Mutating a minibinder against a bacterial DUF4279 domain-containing protein

The starting design is a 63-residue helical minibinder against a bacterial DUF4279 domain-containing protein. Its second helix lies across the target's strands, while its third reaches the surrounding loops. All structures and binding effects here are computed rather than measured.

Target sequence: MNLAILIVEGSDSNLAALLGAFPLARDAQWNRGDKMRNGRIHDSSGFTTTIADTHNSKELTDQIAVFLEHCKTTGIVFPALNLTAELSVGFTVGDSEQFVGSVSFSSYNLSALGEIGITLSVAAYPTSDEANAT

Starting design: LTKAQKAPIKRASDREIIALAAQYRALKKRVEVLKKTKPGSPEYKRESRLVKTMKAVLDEIAK

The predicted pose of the binder on its target:
Amino acid sequence: MNLAILIVEGSDSNLAALLGAFPLARDAQWNRGDKMRNGRIHDSSGFTTTIADTHNSKELTDQIAVFLEHCKTTGIVFPALNLTAELSVGFTVGDSEQFVGSVSFSSYNLSALGEIGITLSVAAYPTSDEANAT
Amino acid sequence: LTKAQKAPIKRASDREIIALAAQYRALKKRVEVLKKTKPGSPEYKRESRLVKTMKAVLDEIAK
């Protein structure tokens, strides 16, 4: 499993302005005031969109790079729109399909994340051939 | 989930919960596609087990 998910949060008007200028598929969305899973309240409206769903880390980083180029060519800078953006990168490690998880960002793509205003978060999900067989 | 696994889950930040839920939804969609295109495959079985584990973590957070 290799996933990159963009999470965007802000006011309804700022989100609408983003989606009008930069159409993105919304996998999920919530409104400010909606209840979170832990019982606390969402401080902002938001949505998620899948940037990459791939079989390996090279495809994952290649698809992230394509997305970052689309942001640059469209002129998207999330802080300038009063939005927060996070790219959540998740992958499995420890089974025969992917014993080592390795996600490599070029200096160019790291600079692009900073310029566009996207926070990077990385999560590894431990698994094993034994766990998968159950 | 074991008792030792549950304790750290209850300390998850709001940001971590949002991110885990987003990952879970995306993986669940992938598994639904695998169920239709590759039923009974090793890939479908692996991803289905991961979905169940992620759901268990999210359900523990909701308690």

Each round mutates the incumbent, the best binder so far, and mutations carry forward only when they improve on it.

Round 1 tries Ala26Val in helix 2, where alanine rests on target Leu3. The mutation is predicted to be tolerated. Valine also reaches target Ile5, so there seems to be spare room, with little reward for filling it.

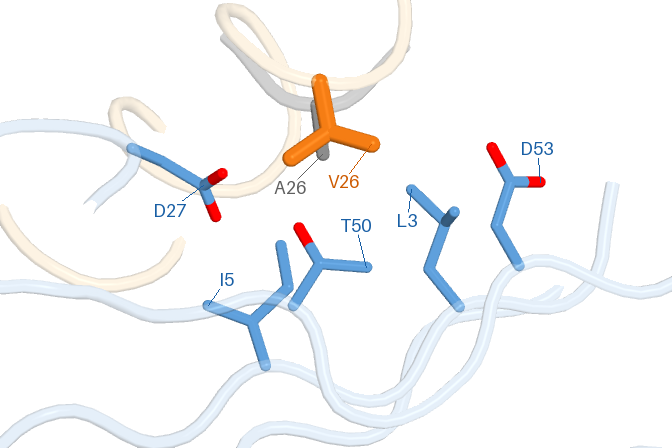
Ala26Val, with the old side chain gray, the new one orange, and target Leu3, Ile5, Asp27, Thr50 and Asp53 blue. Only one of the repeated predictions is pictured each time, with dashes for its possible hydrogen bonds; the text goes by what most predictions agree on, which may be fewer bonds.

Round 2 makes Asp14Glu in helix 2. The aspartate contacts target Met36, hydrogen-bonds to Asn38 and forms a salt bridge with Arg40. Predicted affinity falls. Glutamate keeps the bridge but loses the hydrogen bond and approaches target Asp43, so its extra length probably misplaces the charge.

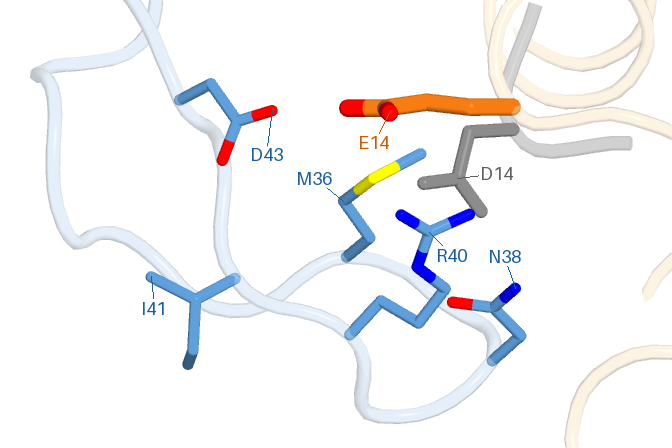
Asp14Glu with target Met36, Asn38, Arg40 and Asp43.

In round 3, Glu47Asp shortens a helix 3 residue that grazes target Met1. This is predicted to be advantageous and becomes the incumbent. Aspartate is just as peripheral, but binder Leu50 gains contact with target Tyr125, binder Arg49 shifts from target Thr134 to Ala131, and binder Arg15 loses its salt bridge to target Glu9. The benefit may be indirect.

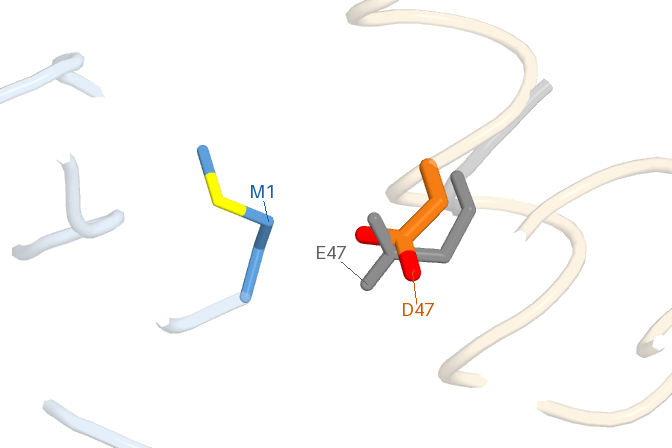
Glu47Asp beside target Met1.

Round 4 tests Gln23Asp in helix 2, where glutamine touches target Leu3 and hydrogen-bonds to the backbone and side chain of target Ser88. Predicted affinity holds steady. Aspartate bonds to target Tyr125 instead, which plausibly offsets losing Ser88.

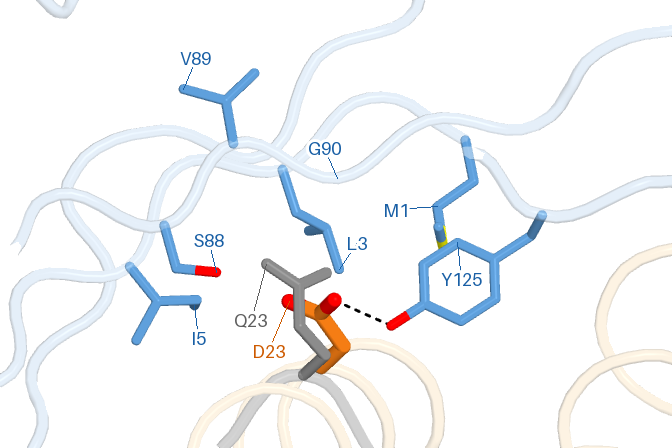
Gln23Asp with target Leu3, Ser88 and Tyr125.

Round 5 introduces Leu58Glu in helix 3, where leucine lies against target Arg37. Predicted affinity falls sharply. Glutamate forms a salt bridge with that arginine, but binder Ile17 loses contact with it. Arginine has a hydrocarbon stem as well as a charged tip, and nonpolar packing may matter more here than charge pairing.

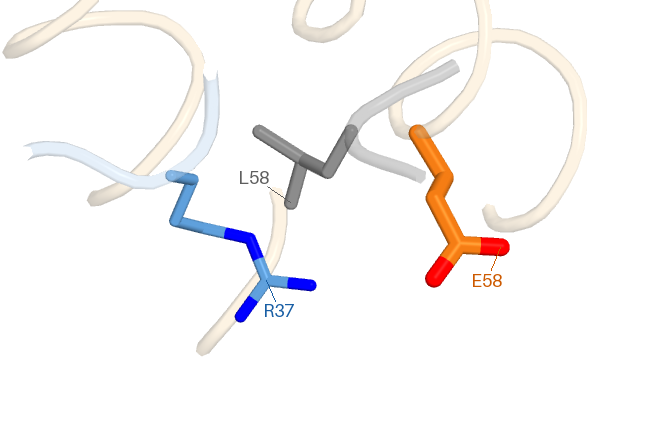
Leu58Glu beside target Arg37.

Round 6 replaces the same leucine against target Arg37 with Leu58Val. The mutation is predicted to be damaging. Valine still touches the arginine, yet binder Ile17 again loses it, suggesting that leucine's reach and shape matter along with its hydrophobicity.

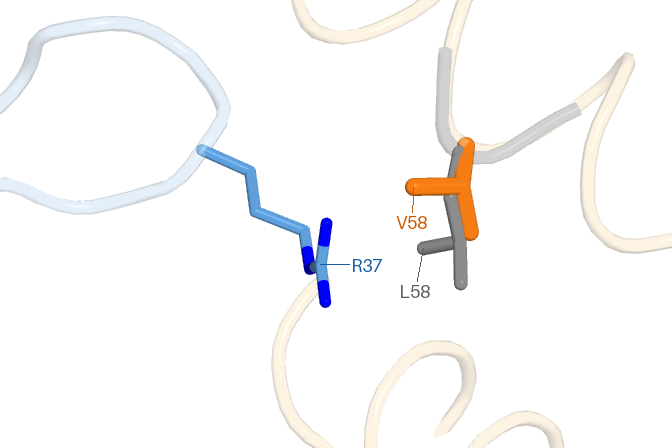
Leu58Val beside target Arg37.

Round 7 pairs Leu1Met, at a terminus with no lasting target contact, with Leu27Thr in helix 2, where leucine brushes target Met1 and Leu3. Predicted affinity rises, and both are kept. Neither new residue engages the target further, though binder Gln23 gains target Ile5 and binder Leu50 gains target Met1. The two contributions cannot be separated.

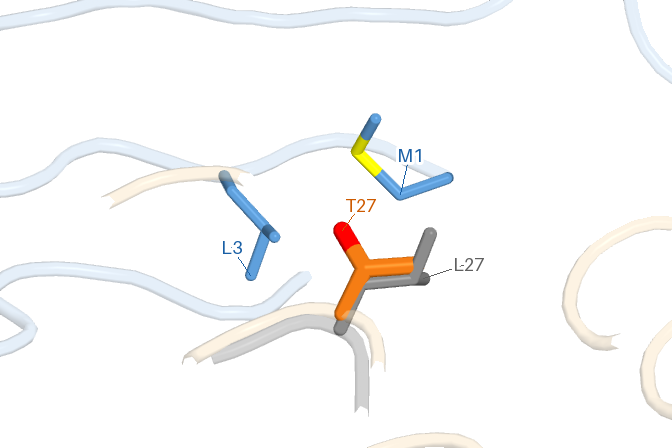
Leu27Thr with target Met1 and Leu3.

Round 8 combines Ala22Leu and Leu58Asp. The helix 2 alanine nestles against target Ile5, Ile7 and Thr48, while the leucine meets target Arg37. The pair is predicted to be severely damaging, and no reliable bound arrangement emerges. Crowding at position 22, lost packing at 58, or both could be responsible.

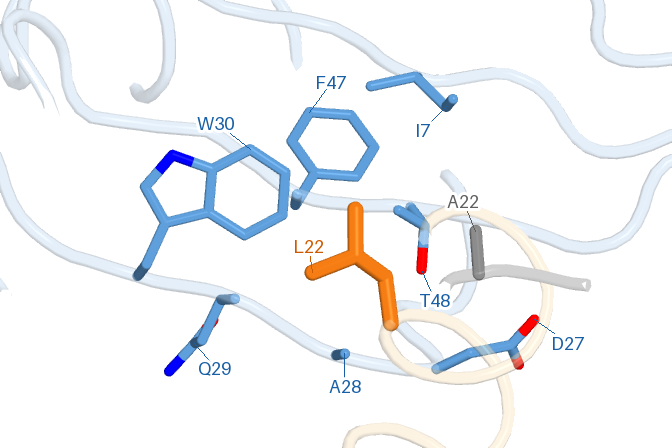
Ala22Leu laid onto the earlier design's pose, with target Ile7, Trp30 and Thr48.

Round 9 makes Val51Ala at a helix 3 position with no persistent target partner. Predicted affinity is essentially unchanged. Alanine also stays clear of the target, which probably explains the indifference.

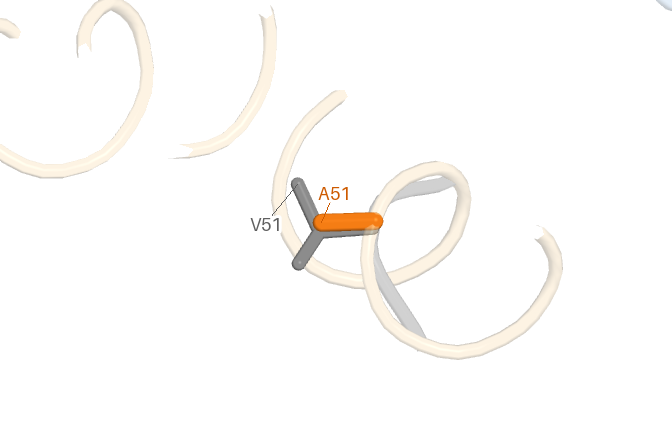
Val51Ala, with no target residue close enough to draw.

In round 10, Glu43Leu removes a helix 3 charge that skims target Glu97. Predicted affinity drops. Leucine finds no stable partner, and the contacts do not explain the loss.

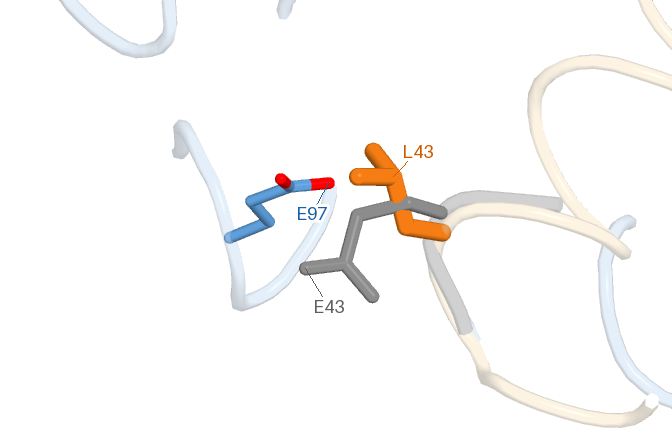
Glu43Leu near target Glu97.

Round 11 tries Leu20Tyr in helix 2, where leucine leans on target Tyr125. The swap is predicted to be tolerated. Tyrosine gives up that contact while binder Arg15 gains packing against target Glu86, so the leucine's contribution appears small or replaceable.

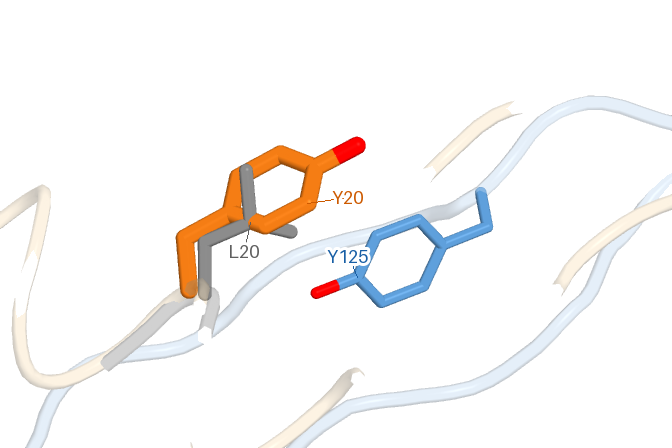
Leu20Tyr near target Tyr125.

Round 12 tests Arg25Val in helix 2. The arginine touches target Ala28 and sits near the like charge of target Arg37. Predicted affinity stays level. Valine contacts target Asp27, and any relief from repulsion may be offset as binder Ala22 and Gln23 lose target Ile5.

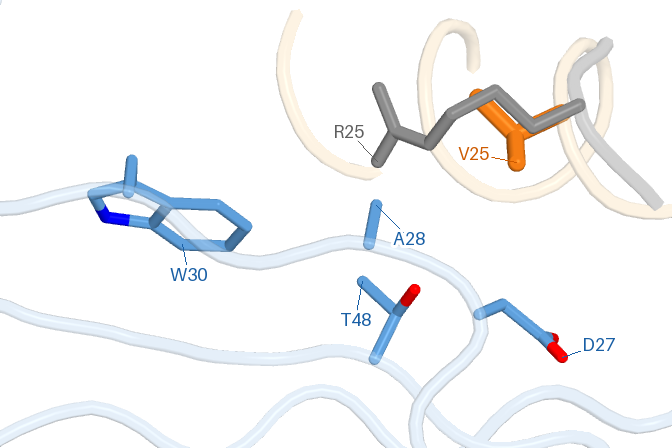
Arg25Val with target Asp27, Ala28, Trp30 and Thr48.

Round 13 changes that arginine, still beside target Ala28 and Arg37, with Arg25Tyr. This is predicted to be damaging. Tyrosine hydrogen-bonds to target Arg37 but loses Ala28, and binder Ala22 loses target Ile5. Valine shares those losses without penalty, so the bulky, rigid ring may be the problem.

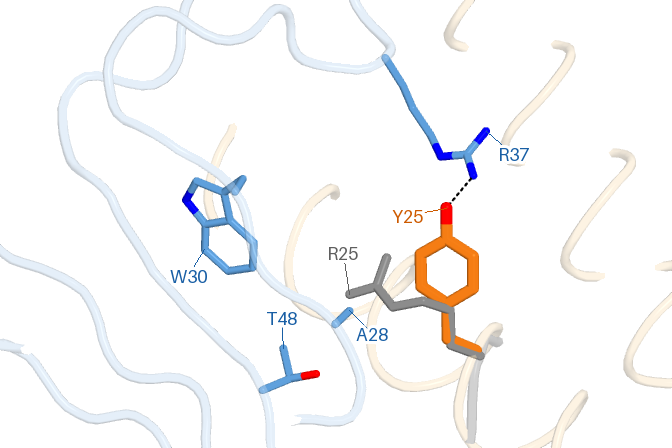
Arg25Tyr with target Ala28, Trp30, Arg37 and Thr48.

Round 14 puts Pro8Phe into helix 1, where proline has no regular contact with the target. Predicted affinity rises, giving a new incumbent. Phenylalanine also stays off the interface, but binder Thr2 now touches target Ala133, and binder Gln5 hydrogen-bonds to the backbone of target Ala131 and Ala133. Binder Arg46 and Arg49 give up some contacts. Proline lacks the backbone NH that helices use for hydrogen bonding, so replacing it may let helix 1 settle against the target's C-terminal end.

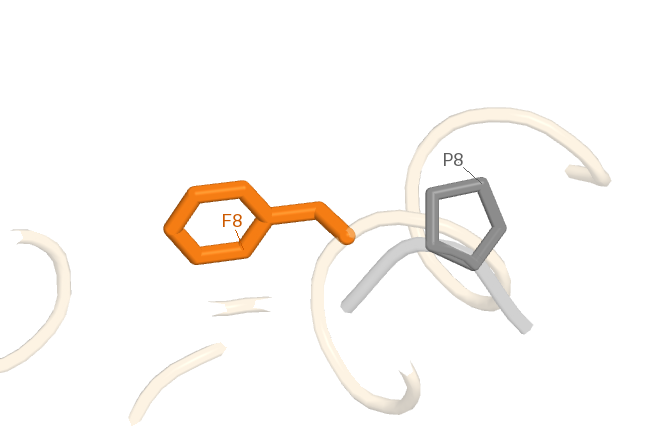
Pro8Phe, with no target residue close enough to draw.

Round 15 combines Arg25Phe and Glu43Trp. The arginine rests on target Ala28 near Arg37, and the glutamate now grazes target His55. Together they are predicted to be damaging. Phenylalanine retains target Ala28, while tryptophan only skirts target His55 and Glu97. Both positions have already proved sensitive, so either could be responsible.

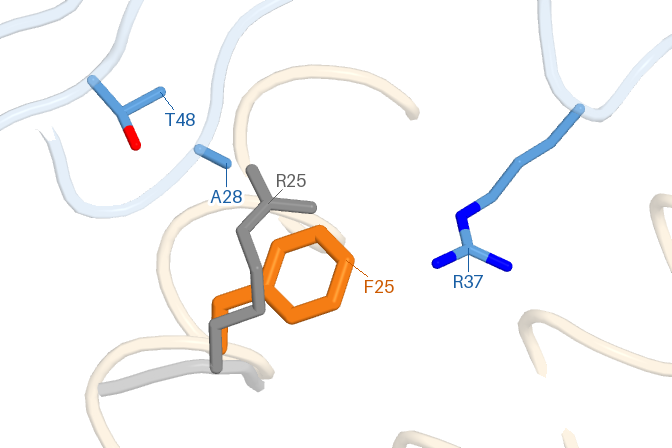
Arg25Phe with target Ala28, Arg37 and Thr48.

Round 16 makes Lys38Arg in a binder loop, where lysine lightly touches target His55. Predicted affinity is about the same, so the incumbent stands. Arginine lies against that histidine and hydrogen-bonds to it, but the cost of ordering a flexible side chain may cancel the gain.

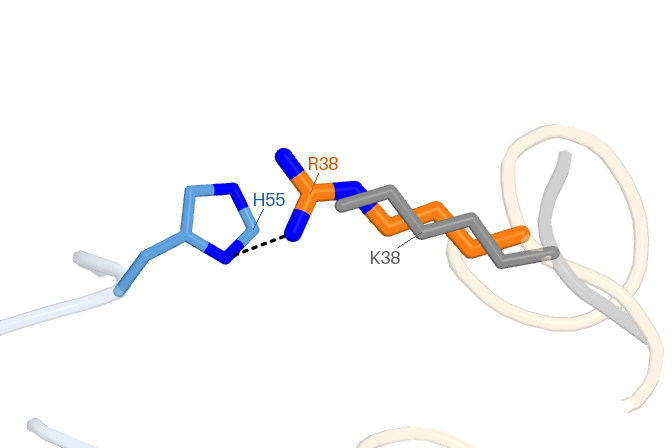
Lys38Arg beside target His55.

The best design is the round 14 incumbent, carrying Leu1Met, Pro8Phe, Leu27Thr and Glu47Asp. It is predicted to bind far better than the start, with a confidently modelled interface.

Final design: MTKAQKAFIKRASDREIIALAAQYRATKKRVEVLKKTKPGSPEYKRDSRLVKTMKAVLDEIAK

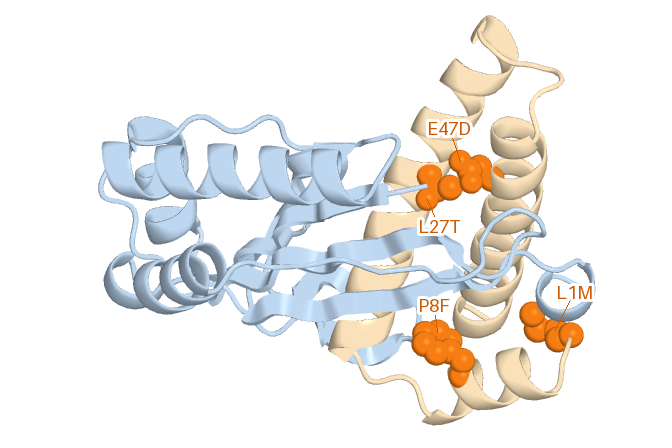
The final complex, with the target pale blue, the binder pale orange and side chains that differ from the start as orange spheres.

For this target, the predictions favor a helix that presents nonpolar side chains to the strands. Binder Ile18 sits among target Ile7, Trp30, Met36 and His42, with small residues at binder positions 22 and 26. Polar contacts surround this patch: binder Gln23 meets target Ser88, and binder Arg15, Lys29 and Arg30 pair with target Glu86, Asp27 and Asp53, respectively. From helix 3, Leu50 and Met54 cover target Tyr125. Most of these roles rest on modelled contacts alone.

The clearest predicted preferences lie around target residues 36 to 40, which favor a short acid at binder position 14 and leucine at 58, supported by binder Ile17 and Ile61. The predictions argue against lengthening Asp14, shortening Leu58 or making it acidic, and probably against aromatics at 25 or large hydrophobics at 43. They favor keeping that central interface intact, together with Phe8, Asp47 and the Met1 and Thr27 pair, binder residues that make little or no direct contact with the target.